The target is the cell division protein ZapA from Loigolactobacillus.

Target sequence: MAEQKRRFKVVIDGKSYIIIGDATDAHIQAVTQLVNEQLKQIKSLVPNLDDEQAAILLAINTVSDQLKQQATIEQLEKENKQLKQQSSASDDSDEKQRGN

Starting nanobody, numbered sequentially along the chain: QVQLQESGGGLVQAGGSLRLSCAASGRTIGIYIVGWFRQAPGTEREFVAAILAIFDKAYYADSVKGRFTISIDKAKNTVYLQMNSLKPEDTAVYYCAAKWLLNFPGEYDYWGQGTQVTVSS

A model of the two together, with the target as the first chain:
């Protein structure tokens, strides 16, 4: 299961690459399409933007979005834990009444 | 939020110079690109110049290359457009724009109110 690595040929910004990993064809296709769309959008902001700068800006934006998504996940997990504790605390109300 | 304030516009004779300033205030950390655009009456807004704030790397429209210089003072959160050898065709309202993180679609997120530049012949 963990040793199943596949090779995927993708075209990003007109250049061919081989991606090696444990992923579905559909996932690799979606990633490739999104990368190409985002590079096109980045390049539309600044005429004559070179390929290196476009790639670095994409990387920065992607990592920034990843960190934002992680923060959102942590907040939602905290809220979910609080809701479960409130449900459990309603069942164990004797301790709260005594402590208060 | 980010607010952009242009200054330095005015009336100048052909061949003269002006320096425009774009001061950014508010939540400026995370601004990656600052650009200048211009629009004359009856025309579409056009790109003039941009600077990648992180790398101090500048890009120019062909029509202004060699005459205009964009620069950034990161300590003052201010971007400058030095305009030399001005022509009547440079007459327009100049807008400063900023991209805060590379979100989609590929459009600038913040715009200034504009400053008028008029070049008399």
């Amino acid at each position: 299961m963990a040793e199943q690595k596949r090779r995927f040929k993708v075209v990003i910004d007109g250049k061919s690459y081989i991606i090696i990993g444990d992923a579905t064809d559909a996932h690799i296709q979606a990633v490739t399409q999104l990368v190409n769309e985002q590079l096109k959008q980045i390049k539309s902001l600044v005429p004559n933007l070179d390929d290196e700068q476009a790639a670095i800006l994409l990387a920065i934006n992607t990592v920034s979005d990843q960190l934002k998504q992680q923060a959102t996940i942590e907040q939602l997990e905290k809220e979910n834990k609080q809701l479960k504790q409130q449900s459990s605390a309603s069942d164990d109300s004797d301790e709260k009444q005594r402590g208060n | 939020q980010v607010q952009l304030q242009e200054s330095g516009g005015g009336l100048v004779q052909a061949g003269g110079s002006l320096r425009l300033s774009c001061a950014a205030s508010g939540r400026t950390i995370g601004i990656y690109i600052v650009g200048w655009f211009r629009q004359a009456p009856g025309t579409e807004r056009e790109f003039v110049a941009a600077i990648l704030a992180i790398f101090d790397k500048a890009y120019y429209a062909d029509s202004v290359k060699g005459r205009f210089t964009i620069s950034i003072d990161k300590a003052k959160n201010t971007v400058y457009l030095q305009m030399n050898s001005l022509k009547p065709e440079d007459t327009a309202v100049y807008y400063c724009a900023a991209k805060w993180l590379l979100n989609f679609p590929g459009e600038y997120d913040y715009w200034g109110q504009g400053t008028q530049v008029t070049v008399s012949s």

All structures and outcomes described here were predicted, and none was measured.

## F104M

The F104M variant, altered in the binder's CDR3, was expected to bind about as well as the starting design. Phenylalanine had rested against target Q38 and Q41, whereas methionine only grazed target N61. The aromatic ring appeared dispensable here, and the starting sequence remained the working design.

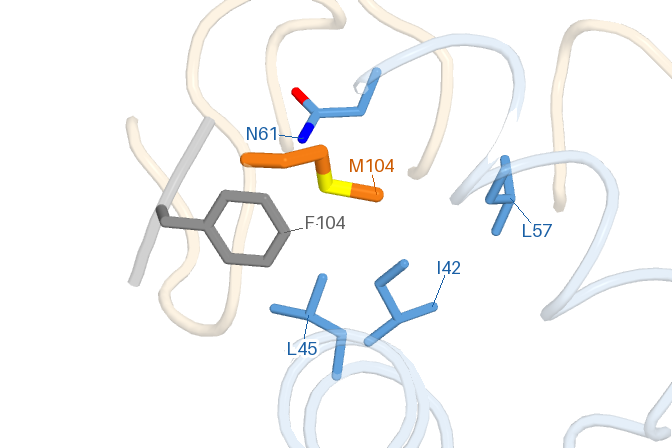
F104M near target I42, L45, L57 and N61, with the old binder overlaid on the new pose (old side chain gray, new orange, target blue). In every panel, a dashed line is a polar contact in that particular model; the description keeps to bonds found in a majority of the models.

## I33F

I33F, in CDR1, was disfavored by the calculation. Isoleucine had made hydrophobic contact with target L45 and V46, but the variant could not be placed reliably. A rigid ring may have been too bulky for this spot, and I33 stayed.

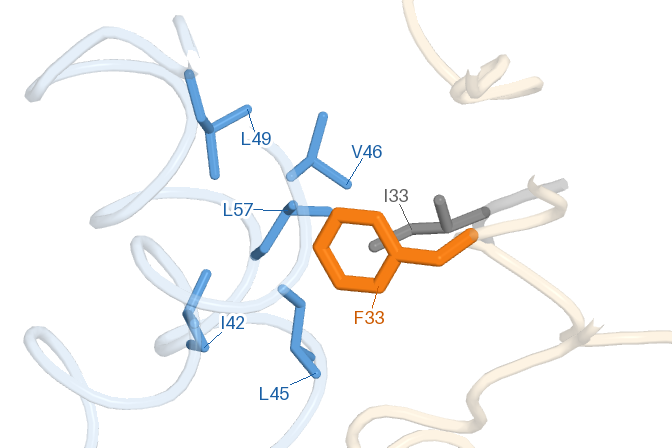
I33F with target I42, L45, V46, L49 and L57.

## Y32Q and E107Y

Combining Y32Q in CDR1 with E107Y in CDR3 left predicted binding essentially unchanged. Binder position 32 gave up its contact with target I60, while position 107 went from brushing target L45 to lying against it. Binder L52 also lost target L57. Gains and losses may have offset each other, and neither change was kept.

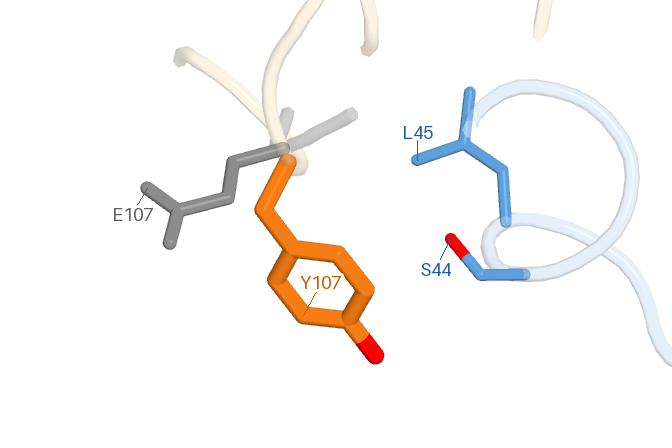
E107Y with target S44 and L45.

## L101G

The calculation was indifferent to L101G in CDR3, which was not adopted. Leucine had only skimmed target N61, S64 and K68, and glycine made no lasting contact. The leucine side chain apparently contributed little.

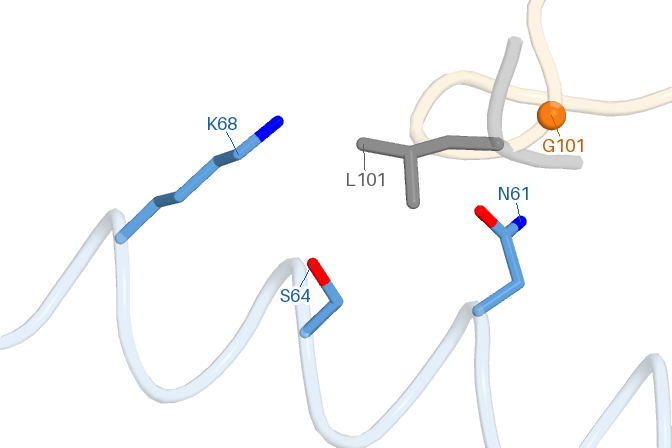
L101G with target N61, S64 and K68.

## K57I and P105R

With K57I in CDR2 and P105R in CDR3, the variant was expected to be a weaker binder and was dropped. Lysine had formed a salt bridge with target D50 and lain against Q53, while proline had grazed target Q41. No reliable pose emerged. Losing the charge pair was a plausible cause, although this variant did not separate the changes.

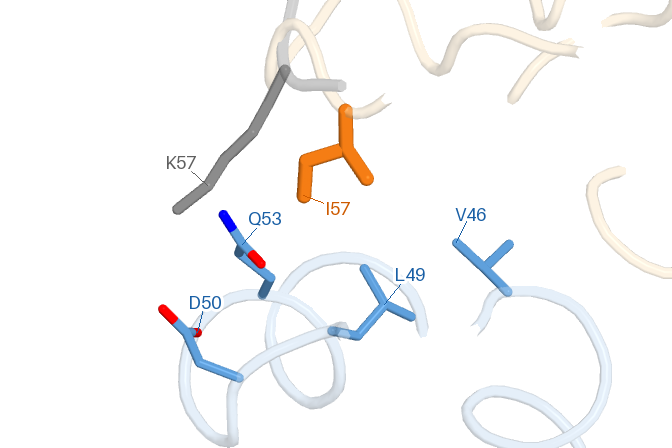
K57I with target V46, L49, D50 and Q53.

## G106S

G106S, in CDR3, was neither favored nor disfavored. Glycine's backbone hydrogen bond to target Q41 gave way to serine contacts with target Q41 and L45. The exchange seemed roughly even, and G106 was retained.

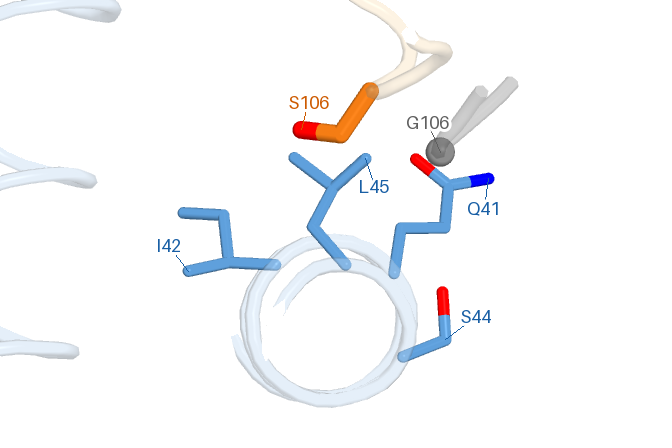
G106S with target Q41, I42, S44 and L45.

## L101I

The calculation favored L101I, which entered the working design. Leucine's marginal contacts with target N61, S64 and K68 were replaced by a backbone hydrogen bond to N61. Binder N103 and F104 also gained backbone bonds to N61, although binder L52 lost target L57.

Because the new bonds came from the main chain, the benefit was probably conformational. Isoleucine branches close to the backbone and restricts its motion, which may have shaped CDR3 around the amide of N61 in a way that leucine and glycine did not.

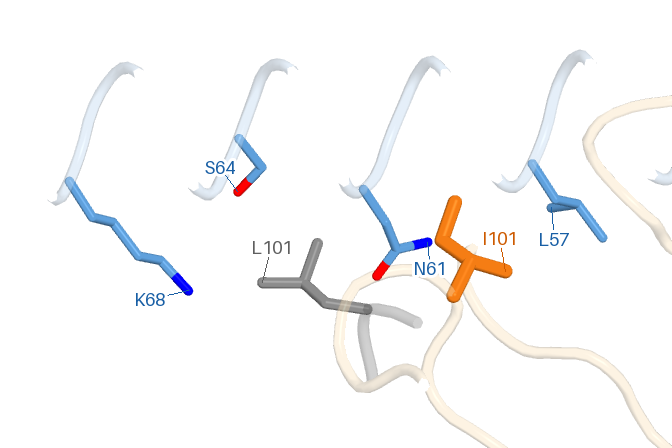
L101I with target L57, N61, S64 and K68.

## Y59H

Y59H, in CDR2, was expected to be a much weaker binder and was discarded. Tyrosine had covered V46, N48 and L49 in a target loop and hydrogen-bonded to D50. The histidine variant had no dependable placement, suggesting that a smaller, more polar ring could not supply the same coverage and reach.

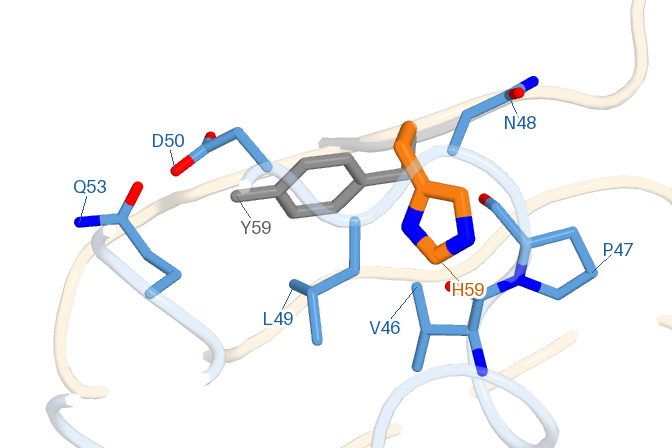
Y59H overlaid on the earlier design's pose, with target V46, P47, N48, L49, D50 and Q53.

## N103K

N103K, in CDR3, was disfavored and left out. Asparagine had made a backbone hydrogen bond to target N61, whereas lysine found no consistent partner. Binder F104 and Y60 also lost their backbone bonds to target N61 and N48, respectively, and binder P105 lost target Q41. Asparagine often stabilizes turns, so replacing it may have unsettled the loop.

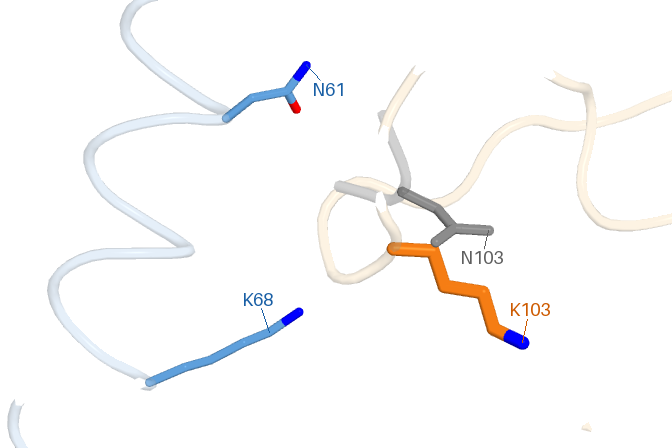
N103K with target N61 and K68.

## G30S and F104L

The variant carrying G30S in CDR1 and F104L in CDR3 was expected to be a stronger binder, and it became the working design. Binder position 30 had no persistent target contact before or after. F104 had by now lain against target I42, L45 and N61, with a backbone bond to N61. Leucine preserved these interactions and also reached target L57.

A branched aliphatic side chain may have fitted this hydrophobic patch better than a flat ring. The contacts pointed toward F104L, but neither change was tested alone.

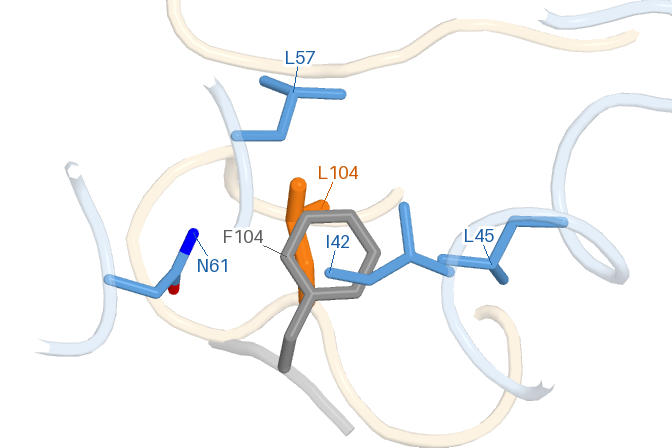
F104L with target I42, L45, L57 and N61.

## L102V

The calculation strongly disfavored L102V in CDR3, and it was not kept. Leucine had made only glancing contact with target I60, N61 and S64, while valine settled against S64. These contacts did not explain so large a penalty.

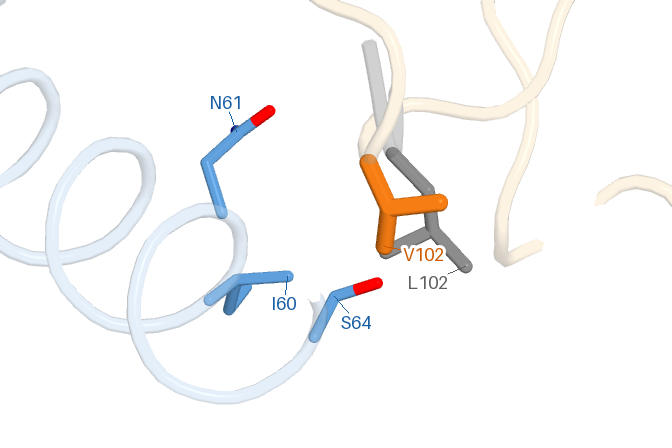
L102V with target I60, N61 and S64.

## L102K

L102K was expected to be a far weaker binder and was also rejected. Lysine skimmed target I60, N61 and S64 just as leucine had, so the contacts again offered no explanation. Since both a shorter and a charged replacement fared poorly, leucine's shape and hydrophobicity may have supported the loop itself.

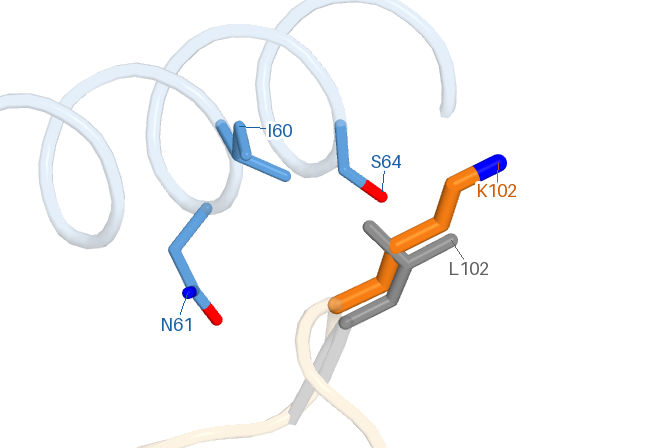
L102K with target I60, N61 and S64.

## L52Y and Y59H

Together, the CDR2 changes L52Y and Y59H were heavily disfavored and were set aside. Binder L52 had contacted target V46, while Y59 had covered target V46, N48 and L49 and, in this design, hydrogen-bonded to Q53. The variant's pose was uncertain. Y59H had already carried a large penalty alone, so the effect of L52Y remained unknown.

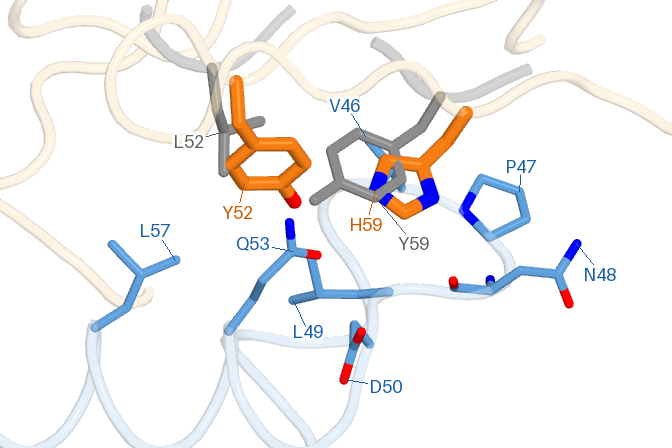
L52Y and Y59H with target V46, P47, N48, L49, D50, Q53 and L57.

## K57Y

K57Y was expected to be a much weaker binder, so K57 stayed. The salt bridge to target D50 and the contact with Q53 disappeared. Tyrosine instead lay against target V46 and L49 and hydrogen-bonded to the backbone of P47 and N48.

The pose shifted: binder I33 and Y59 gained contacts around target L45 and P47, while binder F47, A50 and Y59 lost target P47, V46 and N48, respectively. The new interactions apparently could not replace the charge pair and the arrangement it supported.

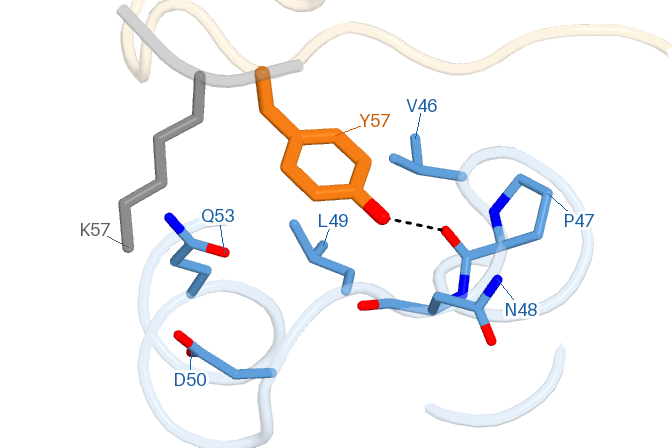
K57Y with target V46, P47, N48, L49, D50 and Q53.

## P105R

P105R on its own was favored by the calculation and joined the working design. Proline had rested against target Q38, whereas arginine formed a salt bridge with target D65. Binder K57 gained a hydrogen bond to target Q53, and binder L104 gained a backbone bond to target Q41.

The long, positive side chain probably helped by reaching an acidic partner. This also cast suspicion on K57I in the earlier pairing, although the surrounding sequence had since changed.

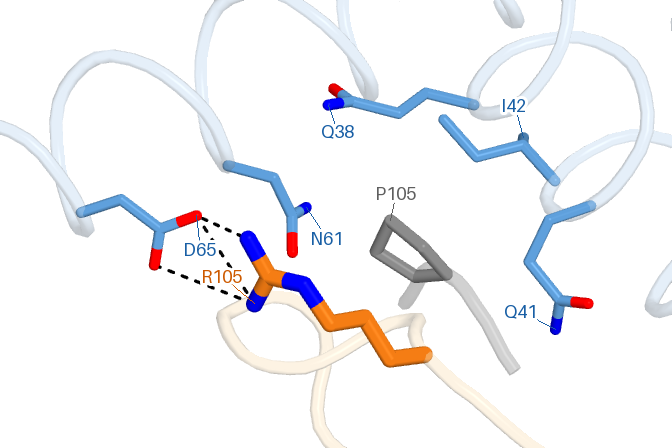
P105R with target Q38, Q41, I42, N61 and D65.

## I31L

I31L, in CDR1, made no appreciable difference to expected binding and was not carried forward. Neither side chain engaged the target consistently, which fitted the neutral result, although binder Y59 regained a hydrogen bond to target D50.

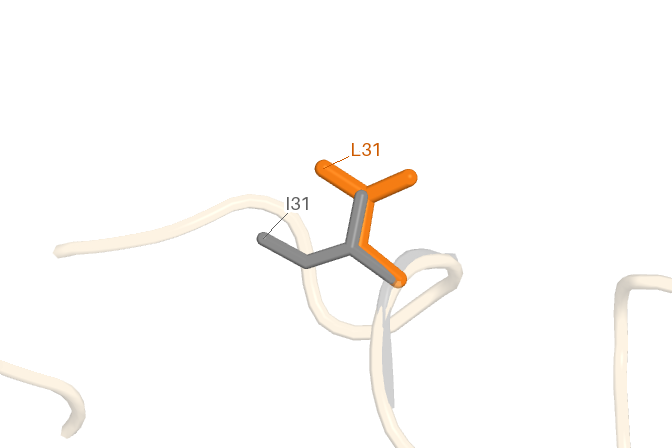
I31L, with no target residue near enough to be drawn.

## L104S

The L104S variant was expected to be a weaker binder and was not retained. Serine kept the backbone bond to target N61 and added another hydrogen bond to it, but lost leucine's packing against target I42, L45, L57 and N61 and the backbone bond to Q41. Binder I33 and L52 lost target V46, and binder G106 lost its bond to target Q41. New contacts from binder R105 to target Q38 and Q41 seemingly could not make up for uncovering the hydrophobic patch.

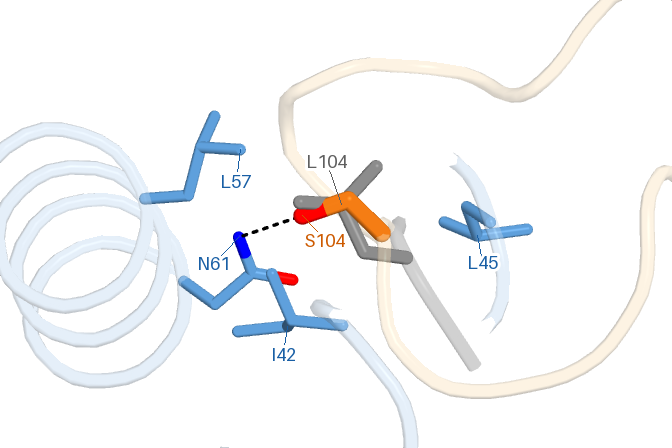
L104S with target I42, L45, L57 and N61.

## Y59Q and L104F

Y59Q combined with L104F was strongly disfavored, and the working design stood. Binder Y59 had covered target V46, N48 and L49, while L104 had filled the patch at target I42, L45 and L57 and bonded through its backbone to Q41 and N61. No trustworthy pose was obtained. Earlier designs had tolerated F104, making the loss of tyrosine the likelier cause, though this was not isolated.

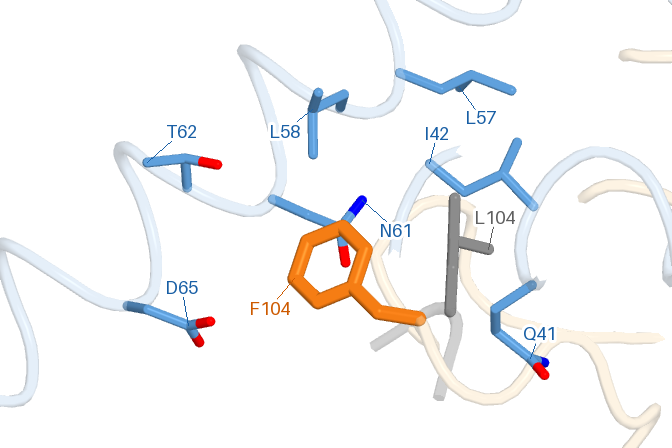
L104F overlaid on the earlier design's pose, with target Q41, I42, L57, L58, N61, T62 and D65.

## Final design and target preferences

The best design carried G30S, L101I, F104L and P105R. It was expected to be a much stronger binder than the starting nanobody, and its interface was modelled with moderate confidence.

Final sequence: QVQLQESGGGLVQAGGSLRLSCAASGRTISIYIVGWFRQAPGTEREFVAAILAIFDKAYYADSVKGRFTISIDKAKNTVYLQMNSLKPEDTAVYYCAAKWILNLRGEYDYWGQGTQVTVSS

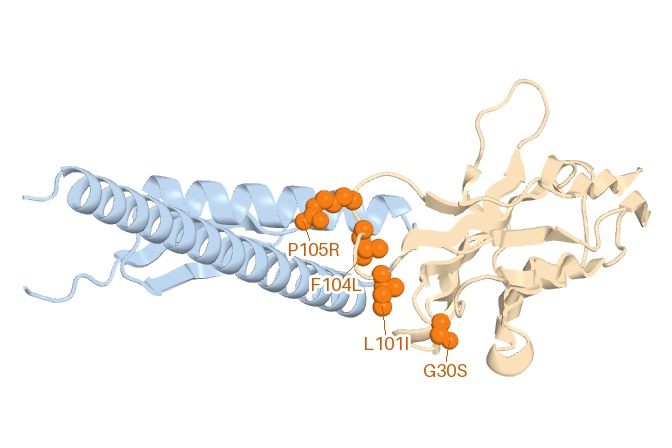
The final complex, with the target pale blue, the binder pale orange and side chains that differ from the start as orange spheres.

On the helical surface of ZapA, the predictions favored a hydrophobic side chain at binder position 104, such as leucine, against target I42, L45 and L57. They also favored a CDR3 whose backbone bonded to target N61 and Q41, with isoleucine at 101, leucine at 102 and asparagine at 103. Around the target's V46–D50 loop, they favored tyrosine at binder position 59 and the compact isoleucine at 33. Positive side chains suited positions with an acidic partner: binder K57 with target D50, and binder R105 with target D65.

The predictions argued against an aromatic ring at binder position 33, replacement of K57 or Y59, valine or lysine at 102, lysine at 103, and a small polar residue at 104.